Student: The target is a DUF2132 domain-containing protein, and the site is a mostly helical surface where lysines and arginines lie among small polar residues and a few hydrophobic ones. How does an antibody cover that much positive charge, when taking it out of water is costly? Here are the sequences.

Target: MRIFPTEHSMSTAQHNALHGKTLEQILTELVAHYQWHGLAERIDVRCFKSNPTIKSSLTFLRKTPWAREKVEQLYVKLQRQA

Starting antibody Fv: VH: QVQLQESGPGLVKPSETLSLTCTVSGFSVSYEIFHWVRQAPGKGLEWLGVIIVRIATFYNTPFTSRLTISVDTSKNQFSLKLSSVTAADTAVYYCARDEDEYFDHWGQGTLVTVSS VL: EIVLTQSPDFQSVTPKEKVTITCRASQSVGTDLHWYQQKPDQSPKLLIKHATTLASGIPSRFSGSGSGTDFTLTINSLEAEDAATYYCQQGYKGPDTFGQGTKLEIK

Modelled complex:
Amino acid sequence: MRIFPTEHSMSTAQHNALHGKTLEQILTELVAHYQWHGLAERIDVRCFKSNPTIKSSLTFLRKTPWAREKVEQLYVKLQRQA
Amino acid sequence: QVQLQESGPGLVKPSETLSLTCTVSGFSVSYEIFHWVRQAPGKGLEWLGVIIVRIATFYNTPFTSRLTISVDTSKNQFSLKLSSVTAADTAVYYCARDEDEYFDHWGQGTLVTVSS
Amino acid sequence: EIVLTQSPDFQSVTPKEKVTITCRASQSVGTDLHWYQQKPDQSPKLLIKHATTLASGIPSRFSGSGSGTDFTLTINSLEAEDAATYYCQQGYKGPDTFGQGTKLEIK
Repeated sequence: MRIFPTEHSMSTAQHNALHGKTLEQILTELVAHYQWHGLAERIDVRCFKSNPTIKSSLTFLRKTPWAREKVEQLYVKLQRQA
Repeated sequence: QVQLQESGPGLVKPSETLSLTCTVSGFSVSYEIFHWVRQAPGKGLEWLGVIIVRIATFYNTPFTSRLTISVDTSKNQFSLKLSSVTAADTAVYYCARDEDEYFDHWGQGTLVTVSS
Repeated sequence: EIVLTQSPDFQSVTPKEKVTITCRASQSVGTDLHWYQQKPDQSPKLLIKHATTLASGIPSRFSGSGSGTDFTLTINSLEAEDAATYYCQQGYKGPDTFGQGTKLEIK
């Protein structure tokens, strides 16, 4: 996915961290790192709290642009900390 | 074997509520994602909305004030209610299962006619 | 809302010919573009998922290609039973949308 939530400008590091990654890949890595409970603490959405699965969360995020943006931003932060 | 079957009245009067049920067999509705799609006679497919069971519902913009999608897990069914119908709501209504943002199983469809 | 525009709206085709149907999205949908076949008085049937992957039980004469905004459904050797209306659909961003449809008839 190449579309990045708009800020005044998208940094090269933000673009590189998301480049070529699908939303599924991003979410899978975030869940592996934070677990569902850690993700729910950082991003307050029901799909991370109530019977969370990759499938249901992807559908929710694809229909909820503000939540998708937060997930992508969290992923960029995680990639910068490596 | 996965099957979906729409049921409900085929004739609804203007201004009343259209109510349909999709009965699911071959799997449990409890952890699934289901959509409603309609097709006016001679026209294309129109997405109405989705239920992510126990998580959320989303409705297409023209329907947000009139449409309710719900689930009854004890009956293995999900339902559609569309209030204040007009002739423009005459269509074949389909329920469908979401596998990965595509619809892998569809009901056979049921025609609902809105007429006096 | 992501608008999907198919081309052509209608095509009359001789059996065994190659048929190409296009779907253009108003913004990128990545590879989240799917194709359905609908015969008269029947439910839509999934043909191609994720732009290129053939659904279970679909003949190999059907294929899909594309990513981003431009997608193609190809029938490499048309058979009589392929007379139908074809729809593209995206689930990349809500609301889900369908193309307006392409009707194929046999000459």

Tutor: We can follow it one mutation at a time, comparing each trial with the working design, meaning the best so far. Structures and outcomes alike are computed, with each effect judged from a model's assessment of the interface and nothing measured in a lab. HC and LC mark the antibody's heavy and light chains, each numbered sequentially rather than by an antibody scheme.

Student: HC Phe58, in CDR-H2, rests against the target's Phe60 and Lys63. What happens with tryptophan in place of Phe58?

Tutor: That variant is expected to be a weaker binder. The model cannot place it reliably, so its contacts are unknown. The larger ring may simply fit less well.

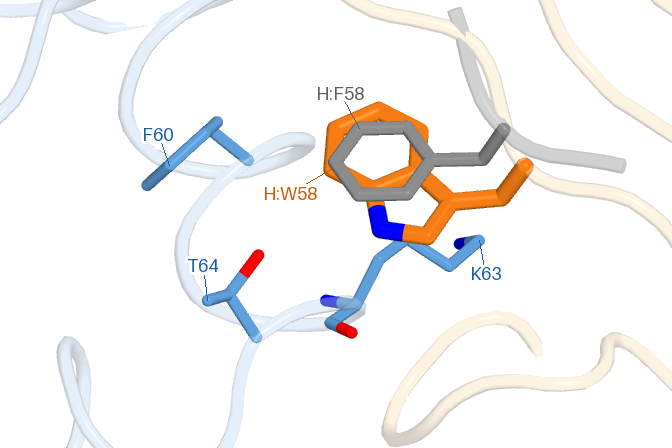
Tryptophan in place of HC Phe58, with the old side chain gray, the new one orange, and target Phe60, Lys63 and Thr64 blue. Only one of the repeated predictions is pictured each time, with dashes for its possible hydrogen bonds; a bond that most other predictions lack is treated as absent in the text.

Student: With target Lys63 next to that ring, what about glutamate in place of HC Phe58?

Tutor: It is expected to reduce affinity sharply. Again there is no trustworthy pose, but a charged group is probably a poor substitute for a ring lying against target Phe60 and the lysine's hydrocarbon stem.

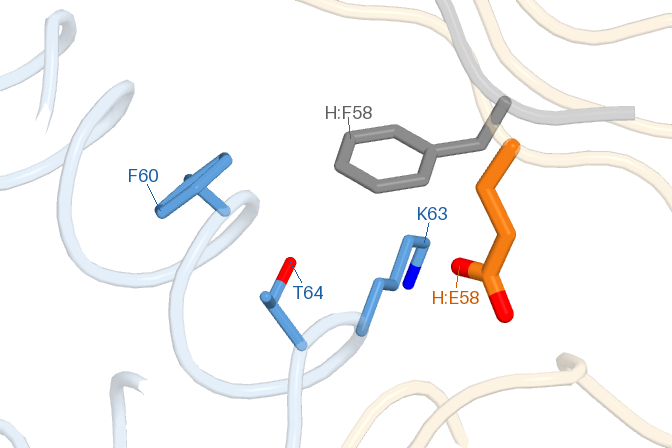
Glutamate in place of HC Phe58, with target Phe60, Lys63 and Thr64.

Student: And tyrosine in place of HC Phe58, beside the same two target residues?

Tutor: This is expected to be a much weaker binder, with no dependable structure to explain why. Size alone is unlikely, since tryptophan costs less; perhaps the hydroxyl ends up buried without a partner. Phenylalanine stays.

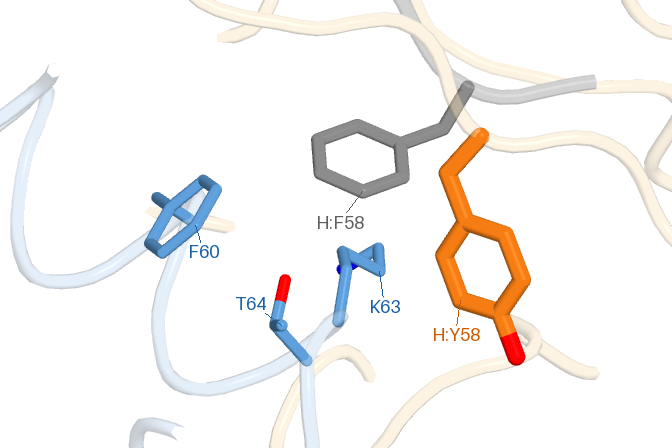
Tyrosine in place of HC Phe58, with target Phe60, Lys63 and Thr64.

Student: In CDR-H3, HC Asp98 has a backbone hydrogen bond with target Lys55. What does tryptophan in place of Asp98 do?

Tutor: The mutation is expected to reduce affinity greatly. Its pose is uncertain, so I can only infer that removing an acid and adding so much bulk suits this basic surface badly.

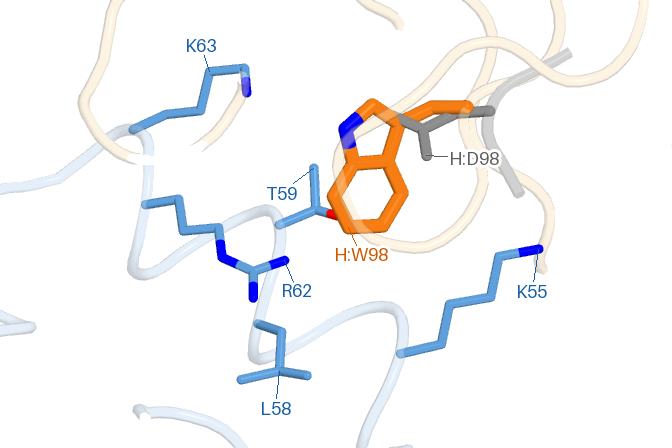
Tryptophan in place of HC Asp98, laid onto the earlier design's pose, with target Lys55, Leu58, Thr59, Arg62 and Lys63.

Student: HC Arg54, in CDR-H2, only grazes target Arg46 and Ser50. How does glycine in place of Arg54 fare?

Tutor: It is expected to be a stronger binder, and it becomes the working design. HC Gly54 makes a backbone hydrogen bond to target Ser50, and neighbouring HC Ile55 gains contact with target Phe60. Glycine may let the loop settle closer, while also removing a positive charge from beside a target arginine.

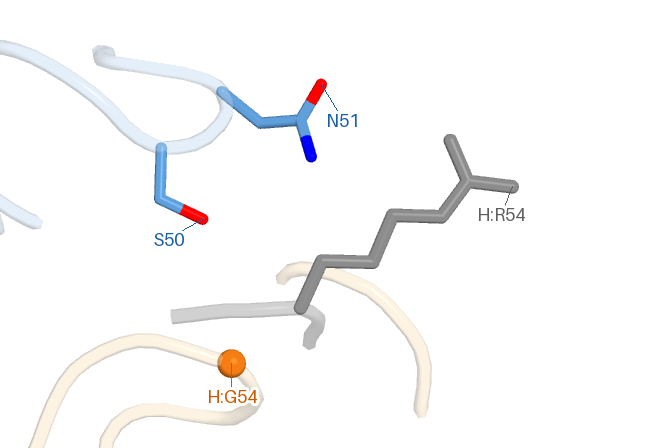
Glycine in place of HC Arg54, with target Ser50 and Asn51.

Student: In the same loop, HC Ala56 touches target Phe60. What comes of tyrosine in place of Ala56?

Tutor: A much weaker binder is expected. The model finds no convincing arrangement for the complex, but a space that suits a methyl group plausibly has no room for a ring.

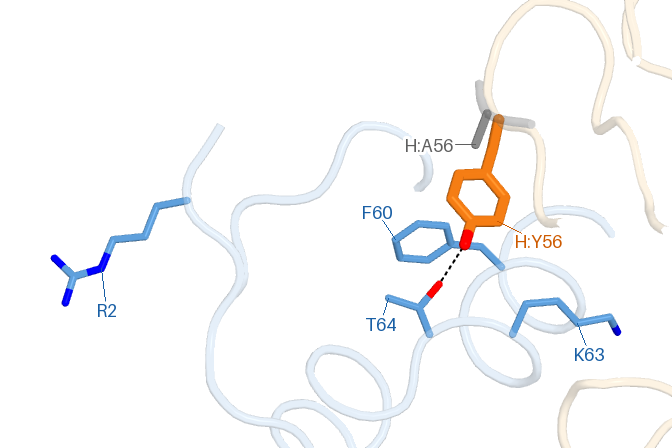
Tyrosine in place of HC Ala56, with target Arg2, Phe60, Lys63 and Thr64.

Student: Back at HC Asp98, with its backbone bond to target Lys55, what about glutamate in place of Asp98?

Tutor: That is expected to enhance affinity, and it is carried forward alongside HC Gly54. HC Glu98 now hydrogen bonds to target Thr59. Meanwhile HC Glu101 loses its own bond to that threonine, and LC Asp32 loses a salt bridge to target Arg62, so the contacts alone don't explain the net gain. The extra methylene may give the acid a better reach, without the bulk or lost charge of tryptophan.

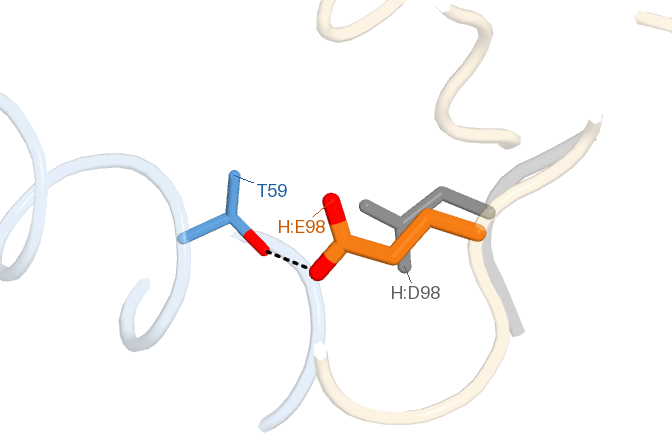
Glutamate in place of HC Asp98, with target Thr59.

Student: LC Gly91, in CDR-L3, makes only faint contact with target Arg62 and Lys63. What follows from valine in place of Gly91?

Tutor: The variant is expected to be a stronger binder, so valine joins the working design. LC Val91 and LC Tyr92 both gain backbone hydrogen bonds to target Arg62, and LC Asp32 recovers its salt bridge there, though HC Asp100 loses one. HC Glu101 also comes to rest on target Leu58. Valine restricts the backbone far more than glycine, which may hold the loop in a shape that receives the arginine.

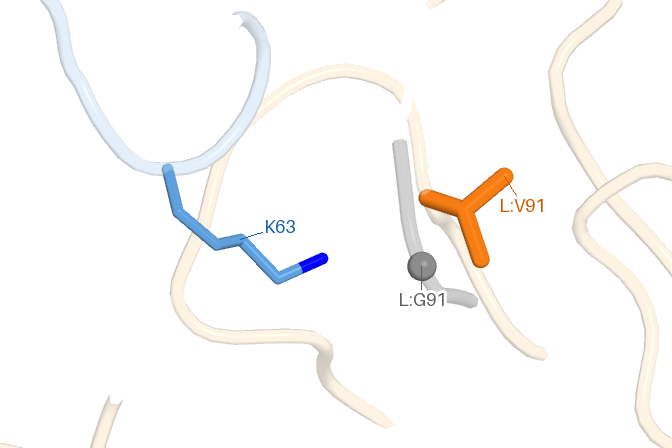
Valine in place of LC Gly91, with target Lys63.

Student: LC Tyr92 now has backbone hydrogen bonds to target Arg62 and Arg68, and lies against Arg68. What about arginine in place of Tyr92?

Tutor: It is expected to reduce affinity. The backbone bonds survive, but the new positive charge sits close to both target arginines. Repulsion and the loss of the ring's packing are the likely costs.

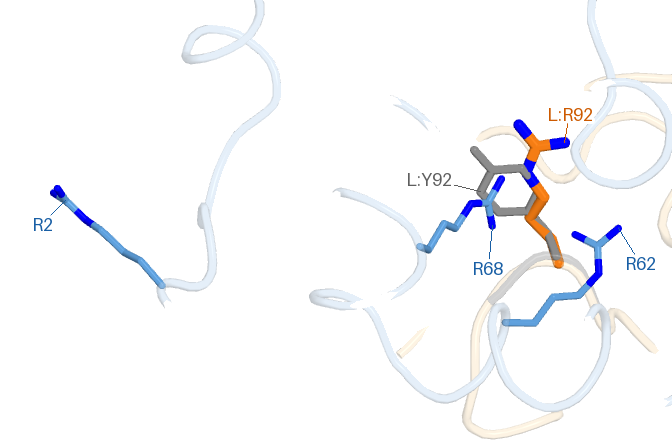
Arginine in place of LC Tyr92, with target Arg2, Arg62 and Arg68.

Student: In CDR-L1, LC Asp32 forms that salt bridge with target Arg62. How does glutamate in place of Asp32 compare?

Tutor: Affinity is expected to stay about the same, and the working design keeps aspartate. Glutamate preserves the bridge and adds some packing against the arginine. Apparently either length delivers the charge well enough.

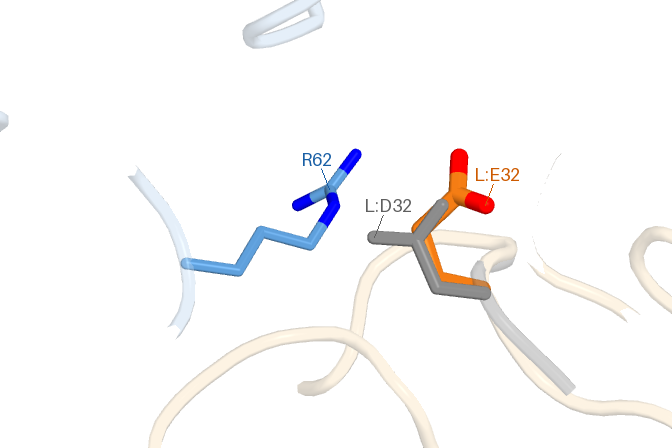
Glutamate in place of LC Asp32, with target Arg62.

Student: Returning to LC Tyr92, which lies on target Arg68, what does valine in place of Tyr92 give?

Tutor: It is expected to be a far weaker binder. Valine hardly reaches target Arg62 and Arg68, and the backbone bonds are gone. HC Glu101 also leaves target Leu58, although HC Val50 picks up contact with target Lys63. Since arginine keeps those bonds and costs less, a short, branched side chain may disturb the loop as well as forfeiting the packing.

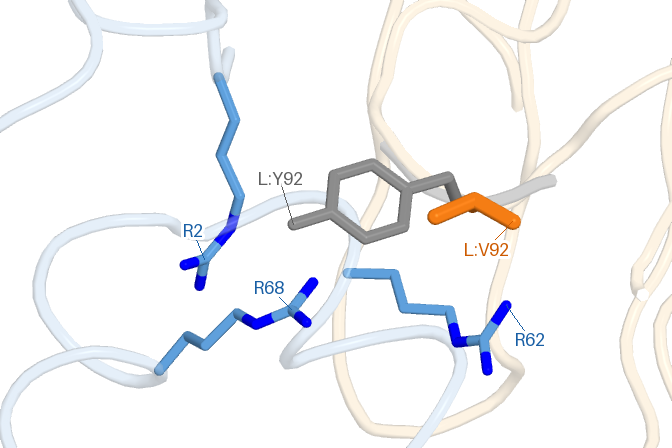
Valine in place of LC Tyr92, with target Arg2, Arg62 and Arg68.

Student: LC Gly94, also in CDR-L3, hydrogen bonds to target Arg62, backbone to backbone. What is the effect of alanine in place of Gly94?

Tutor: That one methyl group is expected to reduce affinity severely. The hydrogen bond remains and alanine adds contact with target Lys63, so the contacts don't account for the loss. The loop may need a conformation or a close approach that comes easily only to glycine.

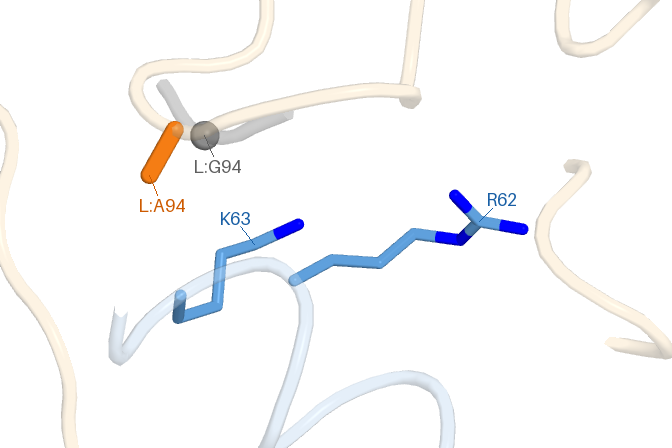
Alanine in place of LC Gly94, with target Arg62 and Lys63.

Student: And serine in place of LC Gly94, at the same backbone contact?

Tutor: Serine is expected to make a weaker binder, though the drop is smaller than with alanine. It too keeps the bond and touches target Lys63. Perhaps its hydroxyl offsets part of the cost of having a side chain here, but no new hydrogen bond appears to support that.

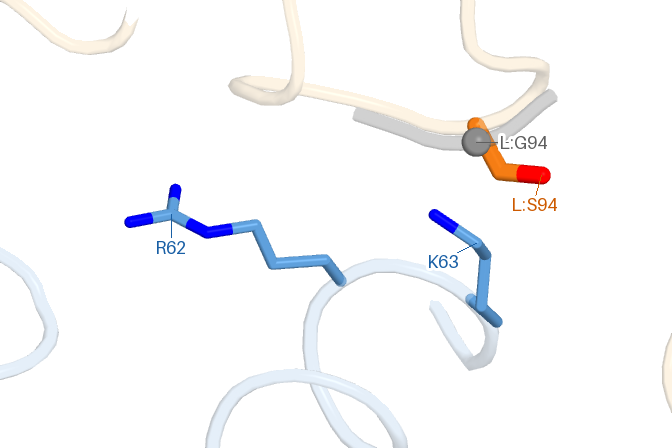
Serine in place of LC Gly94, with target Arg62 and Lys63.

Student: HC Ile52, in CDR-H2, sits against target Ser56, Thr59 and Phe60. What happens with leucine in place of Ile52?

Tutor: The swap is expected to reduce affinity. Leucine meets the same residues, and HC Val50 gains contact with target Lys63, so no missing contact explains it. Isoleucine's branching may match the helix surface more closely.

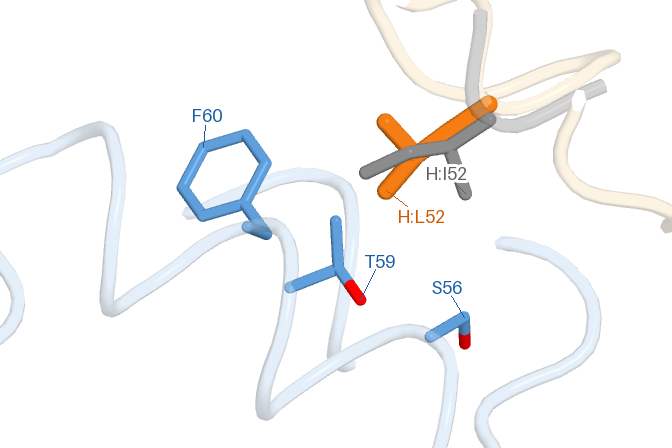
Leucine in place of HC Ile52, with target Ser56, Thr59 and Phe60.

Student: LC Val91 has its backbone bond to target Arg62. What about tryptophan in place of Val91?

Tutor: This trial is expected to give a much weaker binder. Tryptophan leans on the arginine, but the hydrogen bond disappears. Taken with glycine, that suggests a position where a modest side chain helps and a large one displaces the backbone.

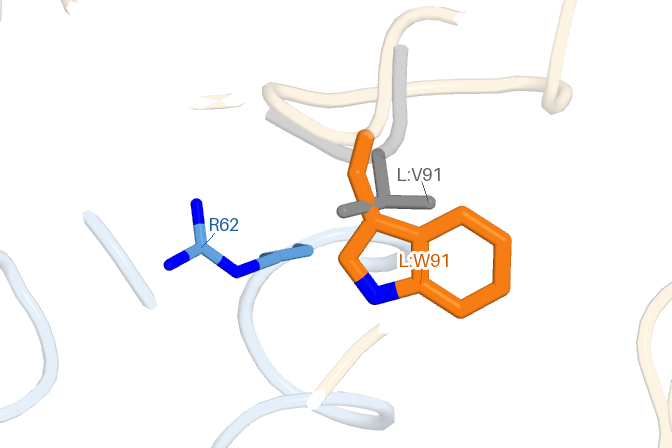
Tryptophan in place of LC Val91, with target Arg62.

Student: In CDR-H3, HC Glu101 lies along target Leu58 and Arg62 and forms a salt bridge with the latter. How does tyrosine in place of Glu101 do?

Tutor: It is expected to reduce affinity substantially. The ring contacts target Lys55, Leu58 and Arg62, but the salt bridge is lost, as is the backbone bond from LC Tyr92 to that arginine. Broader packing seems unable to repay those polar interactions.

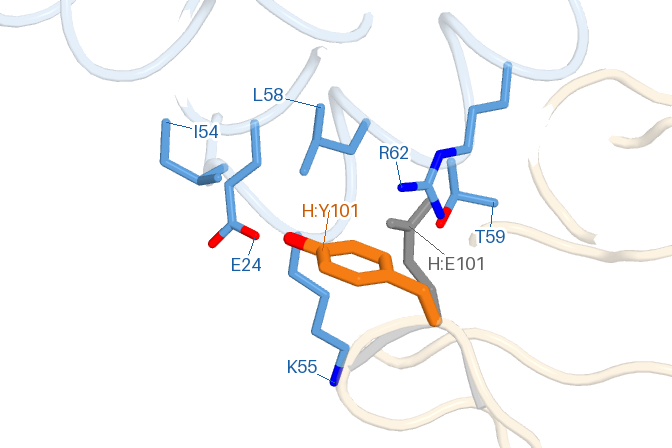
Tyrosine in place of HC Glu101, with target Glu24, Ile54, Lys55, Leu58, Thr59 and Arg62.

Student: Nearby, HC Glu99 has a salt bridge with target Lys55. What does phenylalanine in place of Glu99 do?

Tutor: The result is expected to be a far weaker binder. The ring rests on the lysine, and HC Asp100 takes up a salt bridge with it instead. That substitute pairing apparently falls short, perhaps through poorer geometry or because the loop carries less negative charge overall.

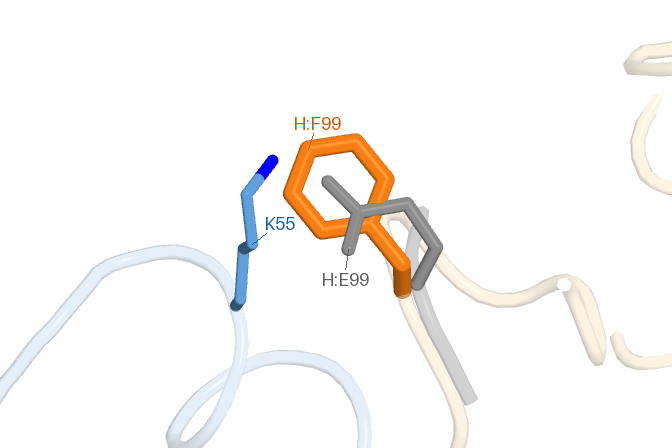
Phenylalanine in place of HC Glu99, with target Lys55.

Student: Which design comes out best overall?

Tutor: The one with glycine in place of HC Arg54, glutamate in place of HC Asp98 and valine in place of LC Gly91. It is expected to be a much stronger binder than the start, and its interface is modelled with confidence.

Its sequence: VH: QVQLQESGPGLVKPSETLSLTCTVSGFSVSYEIFHWVRQAPGKGLEWLGVIIVGIATFYNTPFTSRLTISVDTSKNQFSLKLSSVTAADTAVYYCAREEDEYFDHWGQGTLVTVSS VL: EIVLTQSPDFQSVTPKEKVTITCRASQSVGTDLHWYQQKPDQSPKLLIKHATTLASGIPSRFSGSGSGTDFTLTINSLEAEDAATYYCQQVYKGPDTFGQGTKLEIK

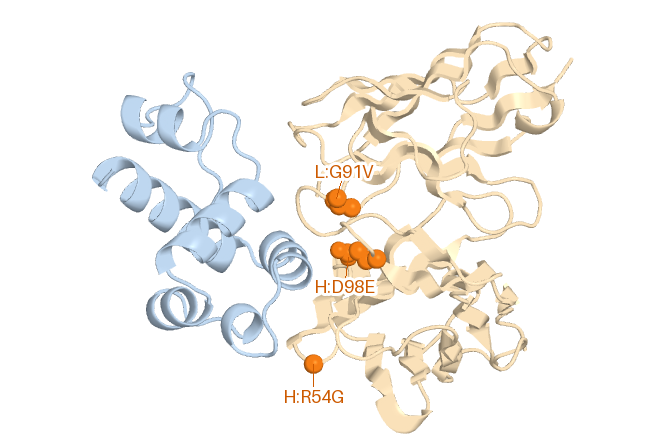
The whole final complex, with the target pale blue, the binder pale orange, and the side chains that differ from the start as orange spheres.

Student: So what does this target want from a binder?

Tutor: The predictions favor acids facing its basic residues: HC Glu99 for target Lys55, HC Glu101 and either acid at LC position 32 for target Arg62, and LC Asp96, which no trial varies, for target Lys63. At HC position 98 they prefer glutamate, which reaches target Thr59.

Around target Phe60 they favor closely fitted hydrophobic side chains, namely HC Ile52, Ile55, Ala56 and Phe58, with HC Gly54 beside target Ser50. In CDR-L3 they favor a backbone able to hydrogen bond with target Arg62, carrying a compact LC Val91, an aromatic LC Tyr92 against target Arg68, and LC Gly94 with no side chain at all.

They argue against trading the CDR-H3 acids for aromatic rings, putting positive charge beside the target's arginines, adding large rings at HC position 56 or LC position 91, and shortening LC Tyr92 to valine. Even conservative mutations of HC Ile52, HC Phe58 and LC Gly94 are expected to reduce affinity, so exact shape appears to matter at those positions.